Student: How does a small protein grip a site where histidines, an aspartate and an arginine sit among prolines and methionines?

Tutor: It has to cover the greasy side chains while giving the polar groups partners to replace the water it displaces. That is the problem on this YtkA-like domain-containing protein from a Gammaproteobacteria bacterium. Every structure and binding outcome here is a computed prediction, not a measurement.

Student: The target sequence is MYNLQSASPRQFIRVTCQLLLASWLVLAQFSGASGAAATPVLTGTTATGIRIEIYSDLDPLLINQIHTWYIRVLDANGAPLQAQMSISGGMPEHDHGMPTAPQITRQLDNGDYQLEGMRFHMPGLWQLLFELTINGAQETAVIDFRL

The starting minibinder, 69 residues long, is DRLRRLMQEAYDAMLDEYRRTGSHDAALRAFERFVRRDPDLDRLYQRHLRAAGGKPSKAFHDLYVYLEQ

Predicted structure:
Amino acid sequence: MYNLQSASPRQFIRVTCQLLLASWLVLAQFSGASGAAATPVLTGTTATGIRIEIYSDLDPLLINQIHTWYIRVLDANGAPLQAQMSISGGMPEHDHGMPTAPQITRQLDNGDYQLEGMRFHMPGLWQLLFELTINGAQETAVIDFRL
Amino acid sequence: DRLRRLMQEAYDAMLDEYRRTGSHDAALRAFERFVRRDPDLDRLYQRHLRAAGGKPSKAFHDLYVYLEQ
Repeated sequence: MYNLQSASPRQFIRVTCQLLLASWLVLAQFSGASGAAATPVLTGTTATGIRIEIYSDLDPLLINQIHTWYIRVLDANGAPLQAQMSISGGMPEHDHGMPTAPQITRQLDNGDYQLEGMRFHMPGLWQLLFELTINGAQETAVIDFRL
Repeated sequence: DRLRRLMQEAYDAMLDEYRRTGSHDAALRAFERFVRRDPDLDRLYQRHLRAAGGKPSKAFHDLYVYLEQ
């Protein structure tokens, strides 16, 4: 779907340049990004050892502010994994879910999943359920946190 | 929109009470007291409260979602 509209020479040249520049830029970006380590706002693990790291454009997390998460999925060795994911949650003490319906809108070049539309409208204990599908296998992680 | 503004004020009253007491029950009671001051907002809240089986936290959530649309 991604460029099926046109097979122009400019599209081909851009893809080729991006691959060559990606090799060069990945080294530069990796060095820079690794040197300025971001800290995930939350982490979780499935029963089989799949790890979830959550990075937030709202850090620290604040009540009643819509924001975006970036979800990194890693195997037990820290290598990135491809996953289809469904995120749900709520406040177990209050019998309600989230006030929004967050959606994965894209996958970034580094493999992270952009989750838009996060908001938490009450202070207290929140519980998120991550349901992952990896190579047809279902995996779950539960992440608890307080706001 | 008048109901959204009143909802924001009731919400602020709820959060202020939670900050003061650390209690969700107290916070929801403060929310309900504020809501009761306006007959239209109270009628809408009571509709959600009945649909929520009388559970104020669920009713607050449902009203919050309804008015944010």

How do they meet?

Tutor: Binder helix 1 lies against the target's Asn64, His121 and Pro123, and helix 2 reaches His94. Helix 4 runs past target His94 to Pro99, and Arg119 to Met122. Each trial makes swaps in the binder, starting from the parent, the best design so far.

Student: What happens with L28F?

Tutor: Predicted affinity rises sharply, and this becomes the parent. Leu28, on helix 2, only grazes target Met122, whereas Phe28 rests against both Met122 and His94. The broader ring probably fills space that leucine leaves open.

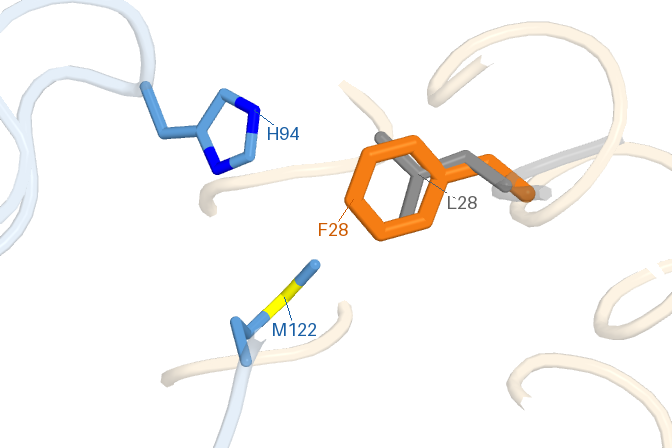
L28F beside target His94 and Met122, with the old side chain gray, the new one orange and target residues blue. Dashes in these pictures mark polar contacts in a single prediction; only those that persist from model to model count as bonds in the text.

Student: And F60M, on helix 4?

Tutor: It is predicted to impair binding severely. Phe60 lies against target His121 and Met122, but methionine hardly reaches Met122. Helix 1 also rearranges its contacts, and binder Tyr11 loses its hydrogen bond to the target's His121 backbone. A flexible chain seems a poor substitute for the flat ring.

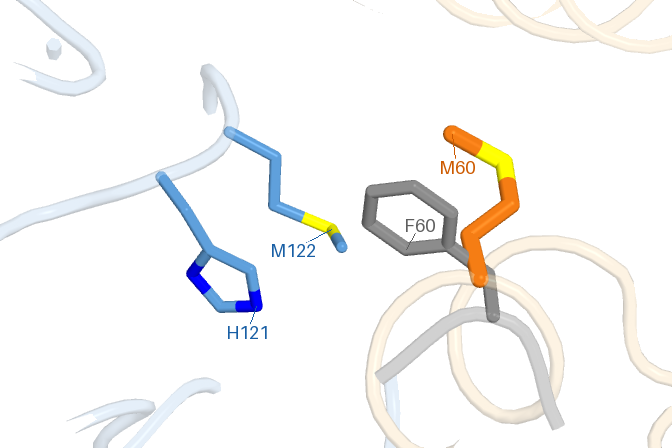
F60M with target His121 and Met122.

Student: What about E9R/M14F, on helix 1?

Tutor: Predicted affinity falls. Position 9 has no stable target contact with either charge. Met14 touches target Met122, while Phe14 meets Pro123 instead, and binder Phe28, Phe60 and His61 each lose a contact. The added ring may disturb its neighbours.

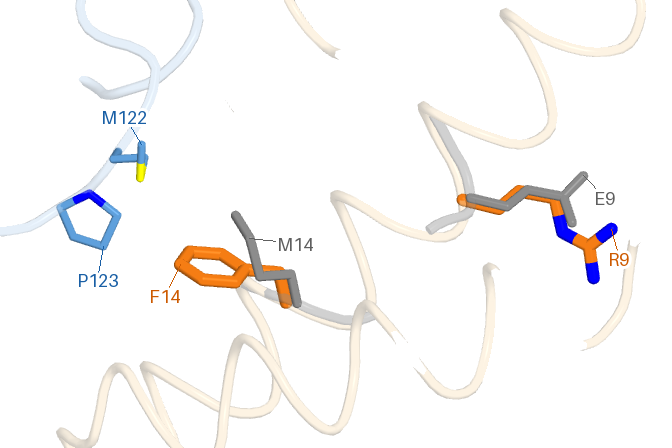
E9R/M14F with target Met122 and Pro123.

Student: How does H24F/F60M fare?

Tutor: It is far less likely to bind, by the model, which finds no reliable placement for it. Phenylalanine cannot make the hydrogen bonds that His24, on helix 2, forms with target His94 and the Pro123 backbone. But F60M is damaging alone, so H24F's share is unknown.

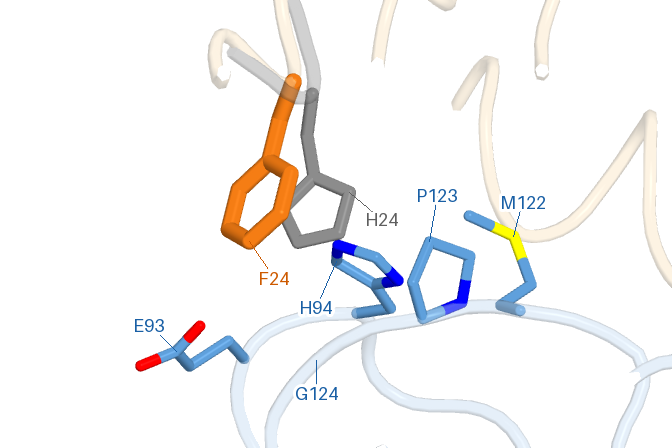
H24F, laid onto the parent's pose, with target Glu93, His94, Met122, Pro123 and Gly124.

Student: And M14F by itself?

Tutor: Predicted affinity is much lower. Again the contact moves from target Met122 to Pro123, and binder Phe60 loses target His121. So this swap suffices to do harm, perhaps by crowding. The contacts don't explain why the loss is milder with E9R.

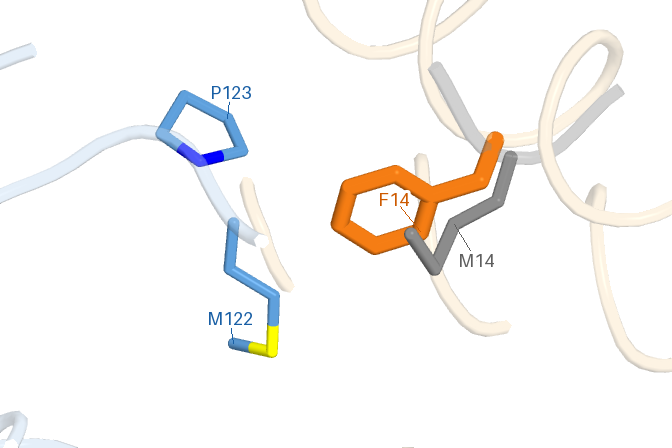
M14F with target Met122 and Pro123.

Student: What does V65L do?

Tutor: It underperforms badly in silico. Both side chains on helix 4 touch target Pro99, but with leucine, binder His61 loses Pro99 and Phe28 loses target His94. Although binder Leu15 gains target Ile63, the longer side chain may push the binder slightly out of place.

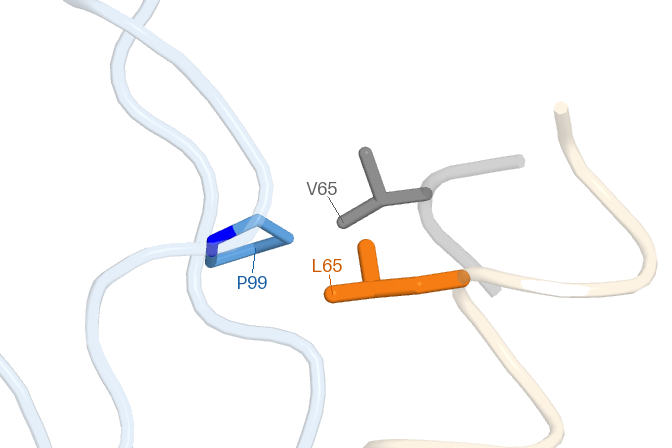
V65L with target Pro99.

Student: And H61S, on the same helix?

Tutor: Predicted affinity falls steeply. His61 lies against target His96 and Pro99 and hydrogen bonds to His121. Serine keeps that bond and touches both target histidines, but misses Pro99, while binder Phe28 loses target His94. The hydrogen bond alone is apparently not enough.

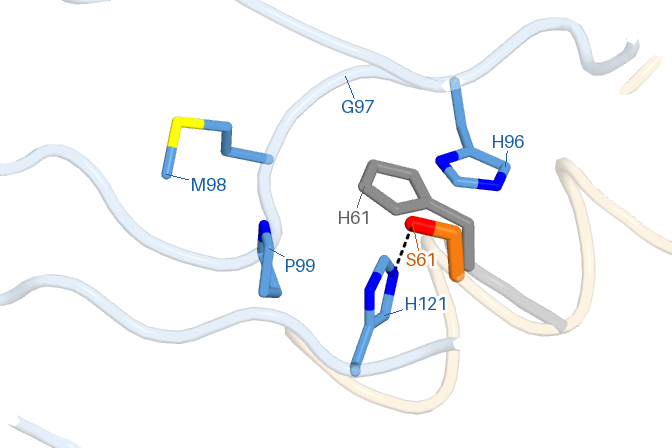
H61S with target His96, Gly97, Met98, Pro99 and His121.

Student: How about F60H?

Tutor: It is much less likely to bind, by the model, and has no dependable pose. Histidine keeps a ring but is smaller and more polar, which probably suits the surface of target Met122 less well than phenylalanine does.

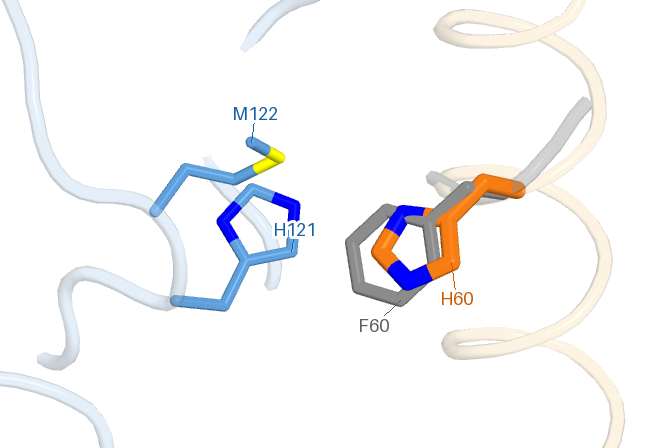
F60H, laid onto the parent's pose, with target His121 and Met122.

Student: What comes of S57G/E68S, both on helix 4?

Tutor: The pair is predicted to improve binding and becomes the parent. Gly57 gives up serine's hydrogen bond to the target's His94 backbone, and Ser68 drops glutamate's salt bridge to target Arg119. Meanwhile binder His61 gains a hydrogen bond to target His96 and packs against His121, and Leu15 reaches target Ile63. Smaller side chains may let the helix settle better, though neither swap can be credited alone.

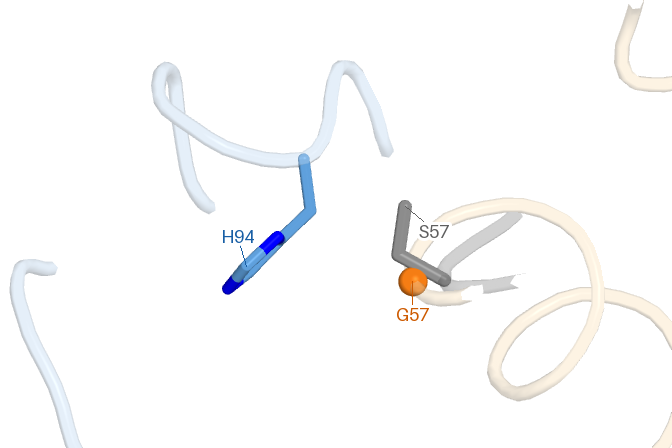
S57G with target His94.

Student: And V65S?

Tutor: Predicted affinity is far lower, with no trustworthy pose. Val65 only brushes target Pro99 in this parent, so the contacts hardly explain so large a loss. Given the leucine result, the position may need something both compact and nonpolar.

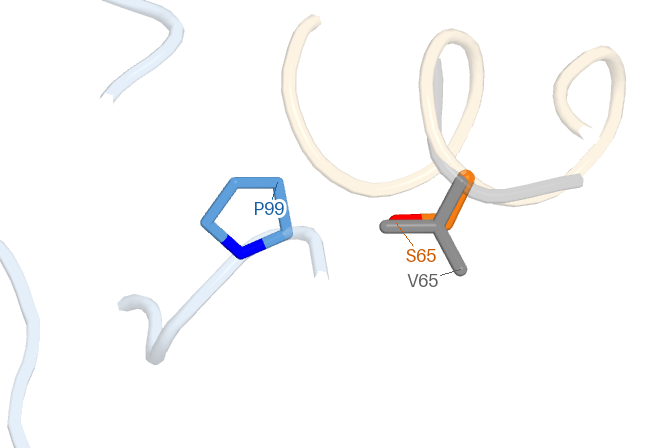
V65S with target Pro99.

Student: What about H24Y/F28A?

Tutor: It underperforms heavily in silico. Tyr24 lies against target His94 and Met122 but makes neither of histidine's hydrogen bonds, Ala28 loses touch with the target, and binder Leu15 leaves target Pro123. Removing the Phe28 ring is a plausible cause, but the swaps aren't separated.

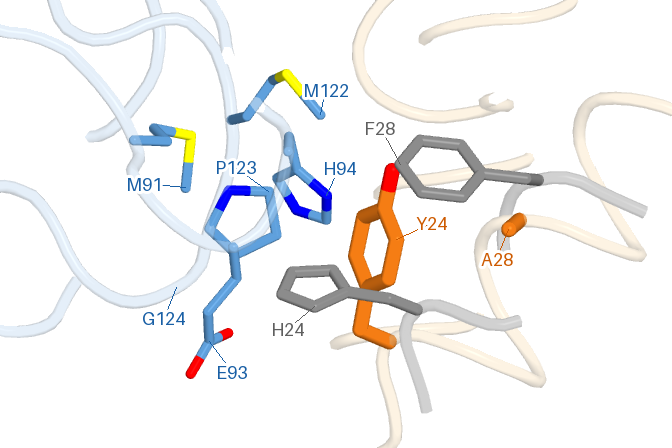
H24Y/F28A with target Met91, Glu93, His94, Met122, Pro123 and Gly124.

Student: How does M14W/H61Q turn out?

Tutor: Predicted affinity falls a long way, and no convincing complex forms. Met14 has no stable target contact in this parent, yet tryptophan may crowd the area as phenylalanine seems to. Glutamine replaces a ring that hydrogen bonds to target His96 and His121. Either swap could be responsible.

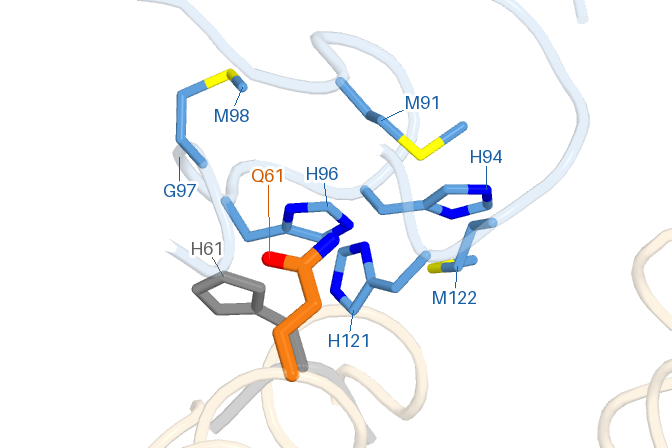
H61Q, laid onto the parent's pose, with target Met91, His94, His96, Gly97, Met98, His121 and Met122.

Student: And H61W/S68Y?

Tutor: These are predicted to impair binding greatly, again leaving the pose uncertain. Tryptophan may be too large to bridge the target's two histidines as His61 does. Tyr68 also adds bulk where serine makes no lasting contact, so the blame can't be assigned.

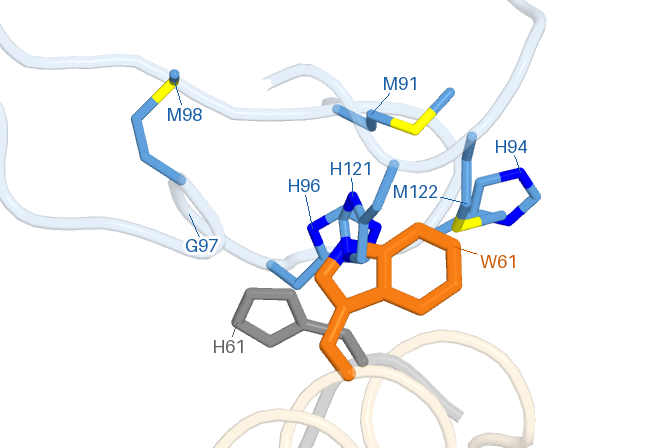
H61W, laid onto the parent's pose, with target Met91, His94, His96, Gly97, Met98, His121 and Met122.

Student: What happens with L15M/H24Y?

Tutor: It outperforms the parent in silico and takes its place. Met15, on helix 1, keeps target Pro123 but lets go of Ile63. Tyr24 loses the hydrogen bond to target His94, keeps the one to the Pro123 backbone, and spreads over His94, Met122 and Pro123. That wider coverage may help, though Met15 could contribute too. Unlike the earlier Tyr24 variant, this one retains Phe28.

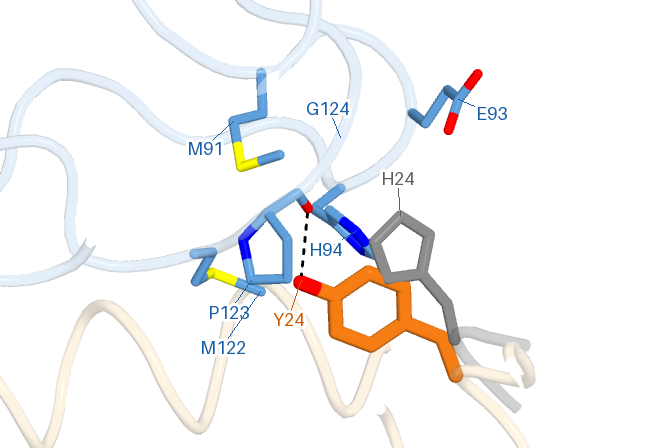
H24Y with target Met91, Glu93, His94, Met122, Pro123 and Gly124.

Student: And Y24K/K55F?

Tutor: The design is far less likely to bind, by the model, and cannot be placed reliably. Lysine removes Tyr24's ring, while phenylalanine removes the salt bridge from Lys55, in a binder loop, to target Asp95. Either loss could matter.

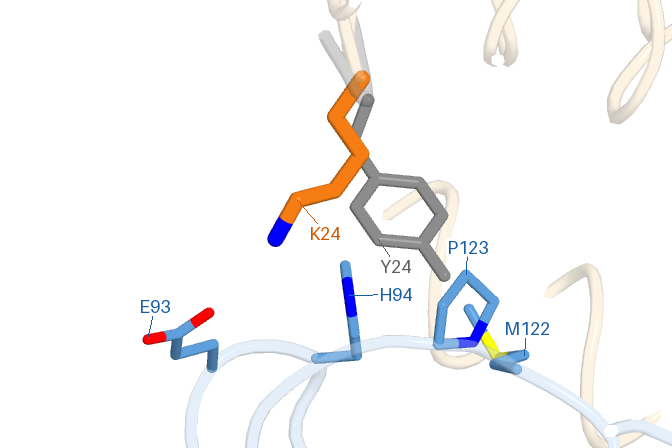
Y24K, laid onto the parent's pose, with target Glu93, His94, Met122 and Pro123.

Student: What does Y18K do, on helix 1?

Tutor: Predicted affinity is much lower. Lysine still touches target Pro123, as tyrosine does, but the binder shifts position. Aromatic faces pair well with proline rings, and a flexible, charged chain probably gives less support.

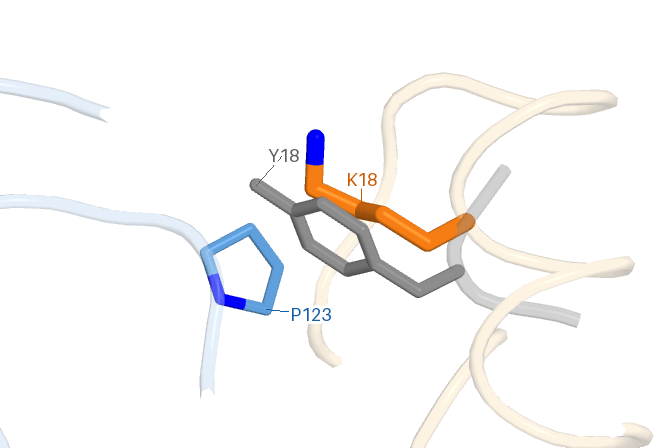
Y18K with target Pro123.

Student: How about K58E/Y64F, on helix 4?

Tutor: The pair underperforms by a wide margin in silico. Phe64 keeps target Pro99 and His121 and lies against Arg119, but lacks the hydroxyl that hydrogen bonds to target Asn64 and Arg119. Position 58 only skims the target either way, though glutamate puts a negative charge near its Asp95. Both changes could contribute.

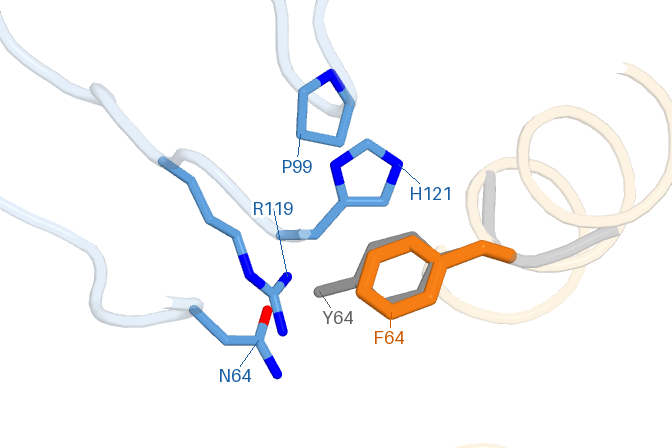
Y64F with target Asn64, Pro99, Arg119 and His121.

Student: And H61Q alone?

Tutor: Predicted affinity falls sharply, and no credible pose remains. In this parent, His61 hydrogen bonds to target His96 and His121 while resting on His96, Met98 and Pro99. Glutamine can form hydrogen bonds too, but like serine it has no ring, suggesting that shape matters alongside polarity.

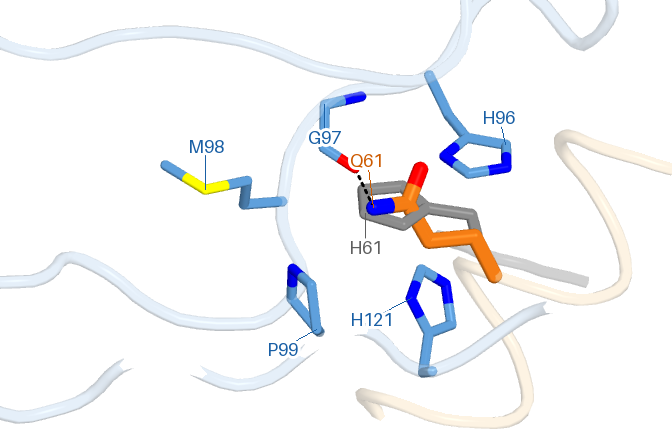
H61Q with target His96, Gly97, Met98, Pro99 and His121.

Student: Which design is best overall?

Tutor: The one carrying L15M/H24Y/L28F/S57G/E68S. Its predicted affinity is far higher than the starting design's, and its interface is modelled with confidence.

Its sequence is DRLRRLMQEAYDAMMDEYRRTGSYDAAFRAFERFVRRDPDLDRLYQRHLRAAGGKPGKAFHDLYVYLSQ

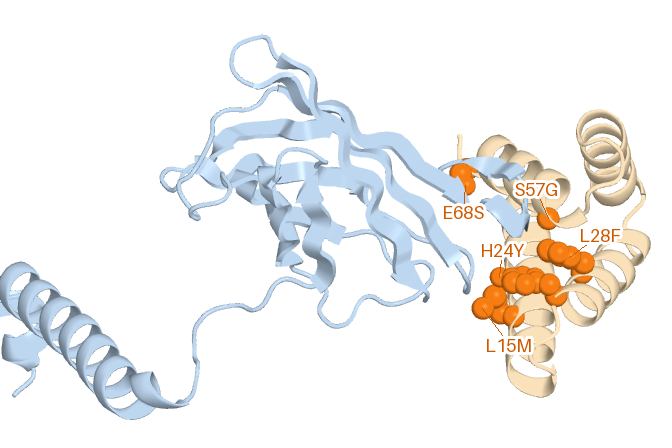
The final complex, with the target pale blue, the binder pale orange and side chains that differ from the start as orange spheres.

Student: So what does this target want from a binder?

Tutor: The predictions favor aromatic rings around the target's His94, Met122 and Pro123, supplied by binder Tyr18, Tyr24, Phe28 and Phe60, with Met15 alongside. They favor histidine at binder position 61, bridging target His96 and His121, and a compact valine at 65, by target Pro99.

The best design also keeps polar links from binder Tyr11 to the target's His121 backbone, Tyr64 to target Asn64 and Arg119, and Lys55 to target Asp95, though none is tested alone. Small residues at binder positions 57 and 68 do well together, even at the cost of a hydrogen bond and a salt bridge.

The predictions argue against a bulky ring at binder position 14, lysine at 18, methionine or histidine at 60, serine or glutamine at 61, and leucine or serine at 65. Added bulk appears to pay where there is a gap to fill, as at 28, and to cost where it unsettles neighbouring contacts.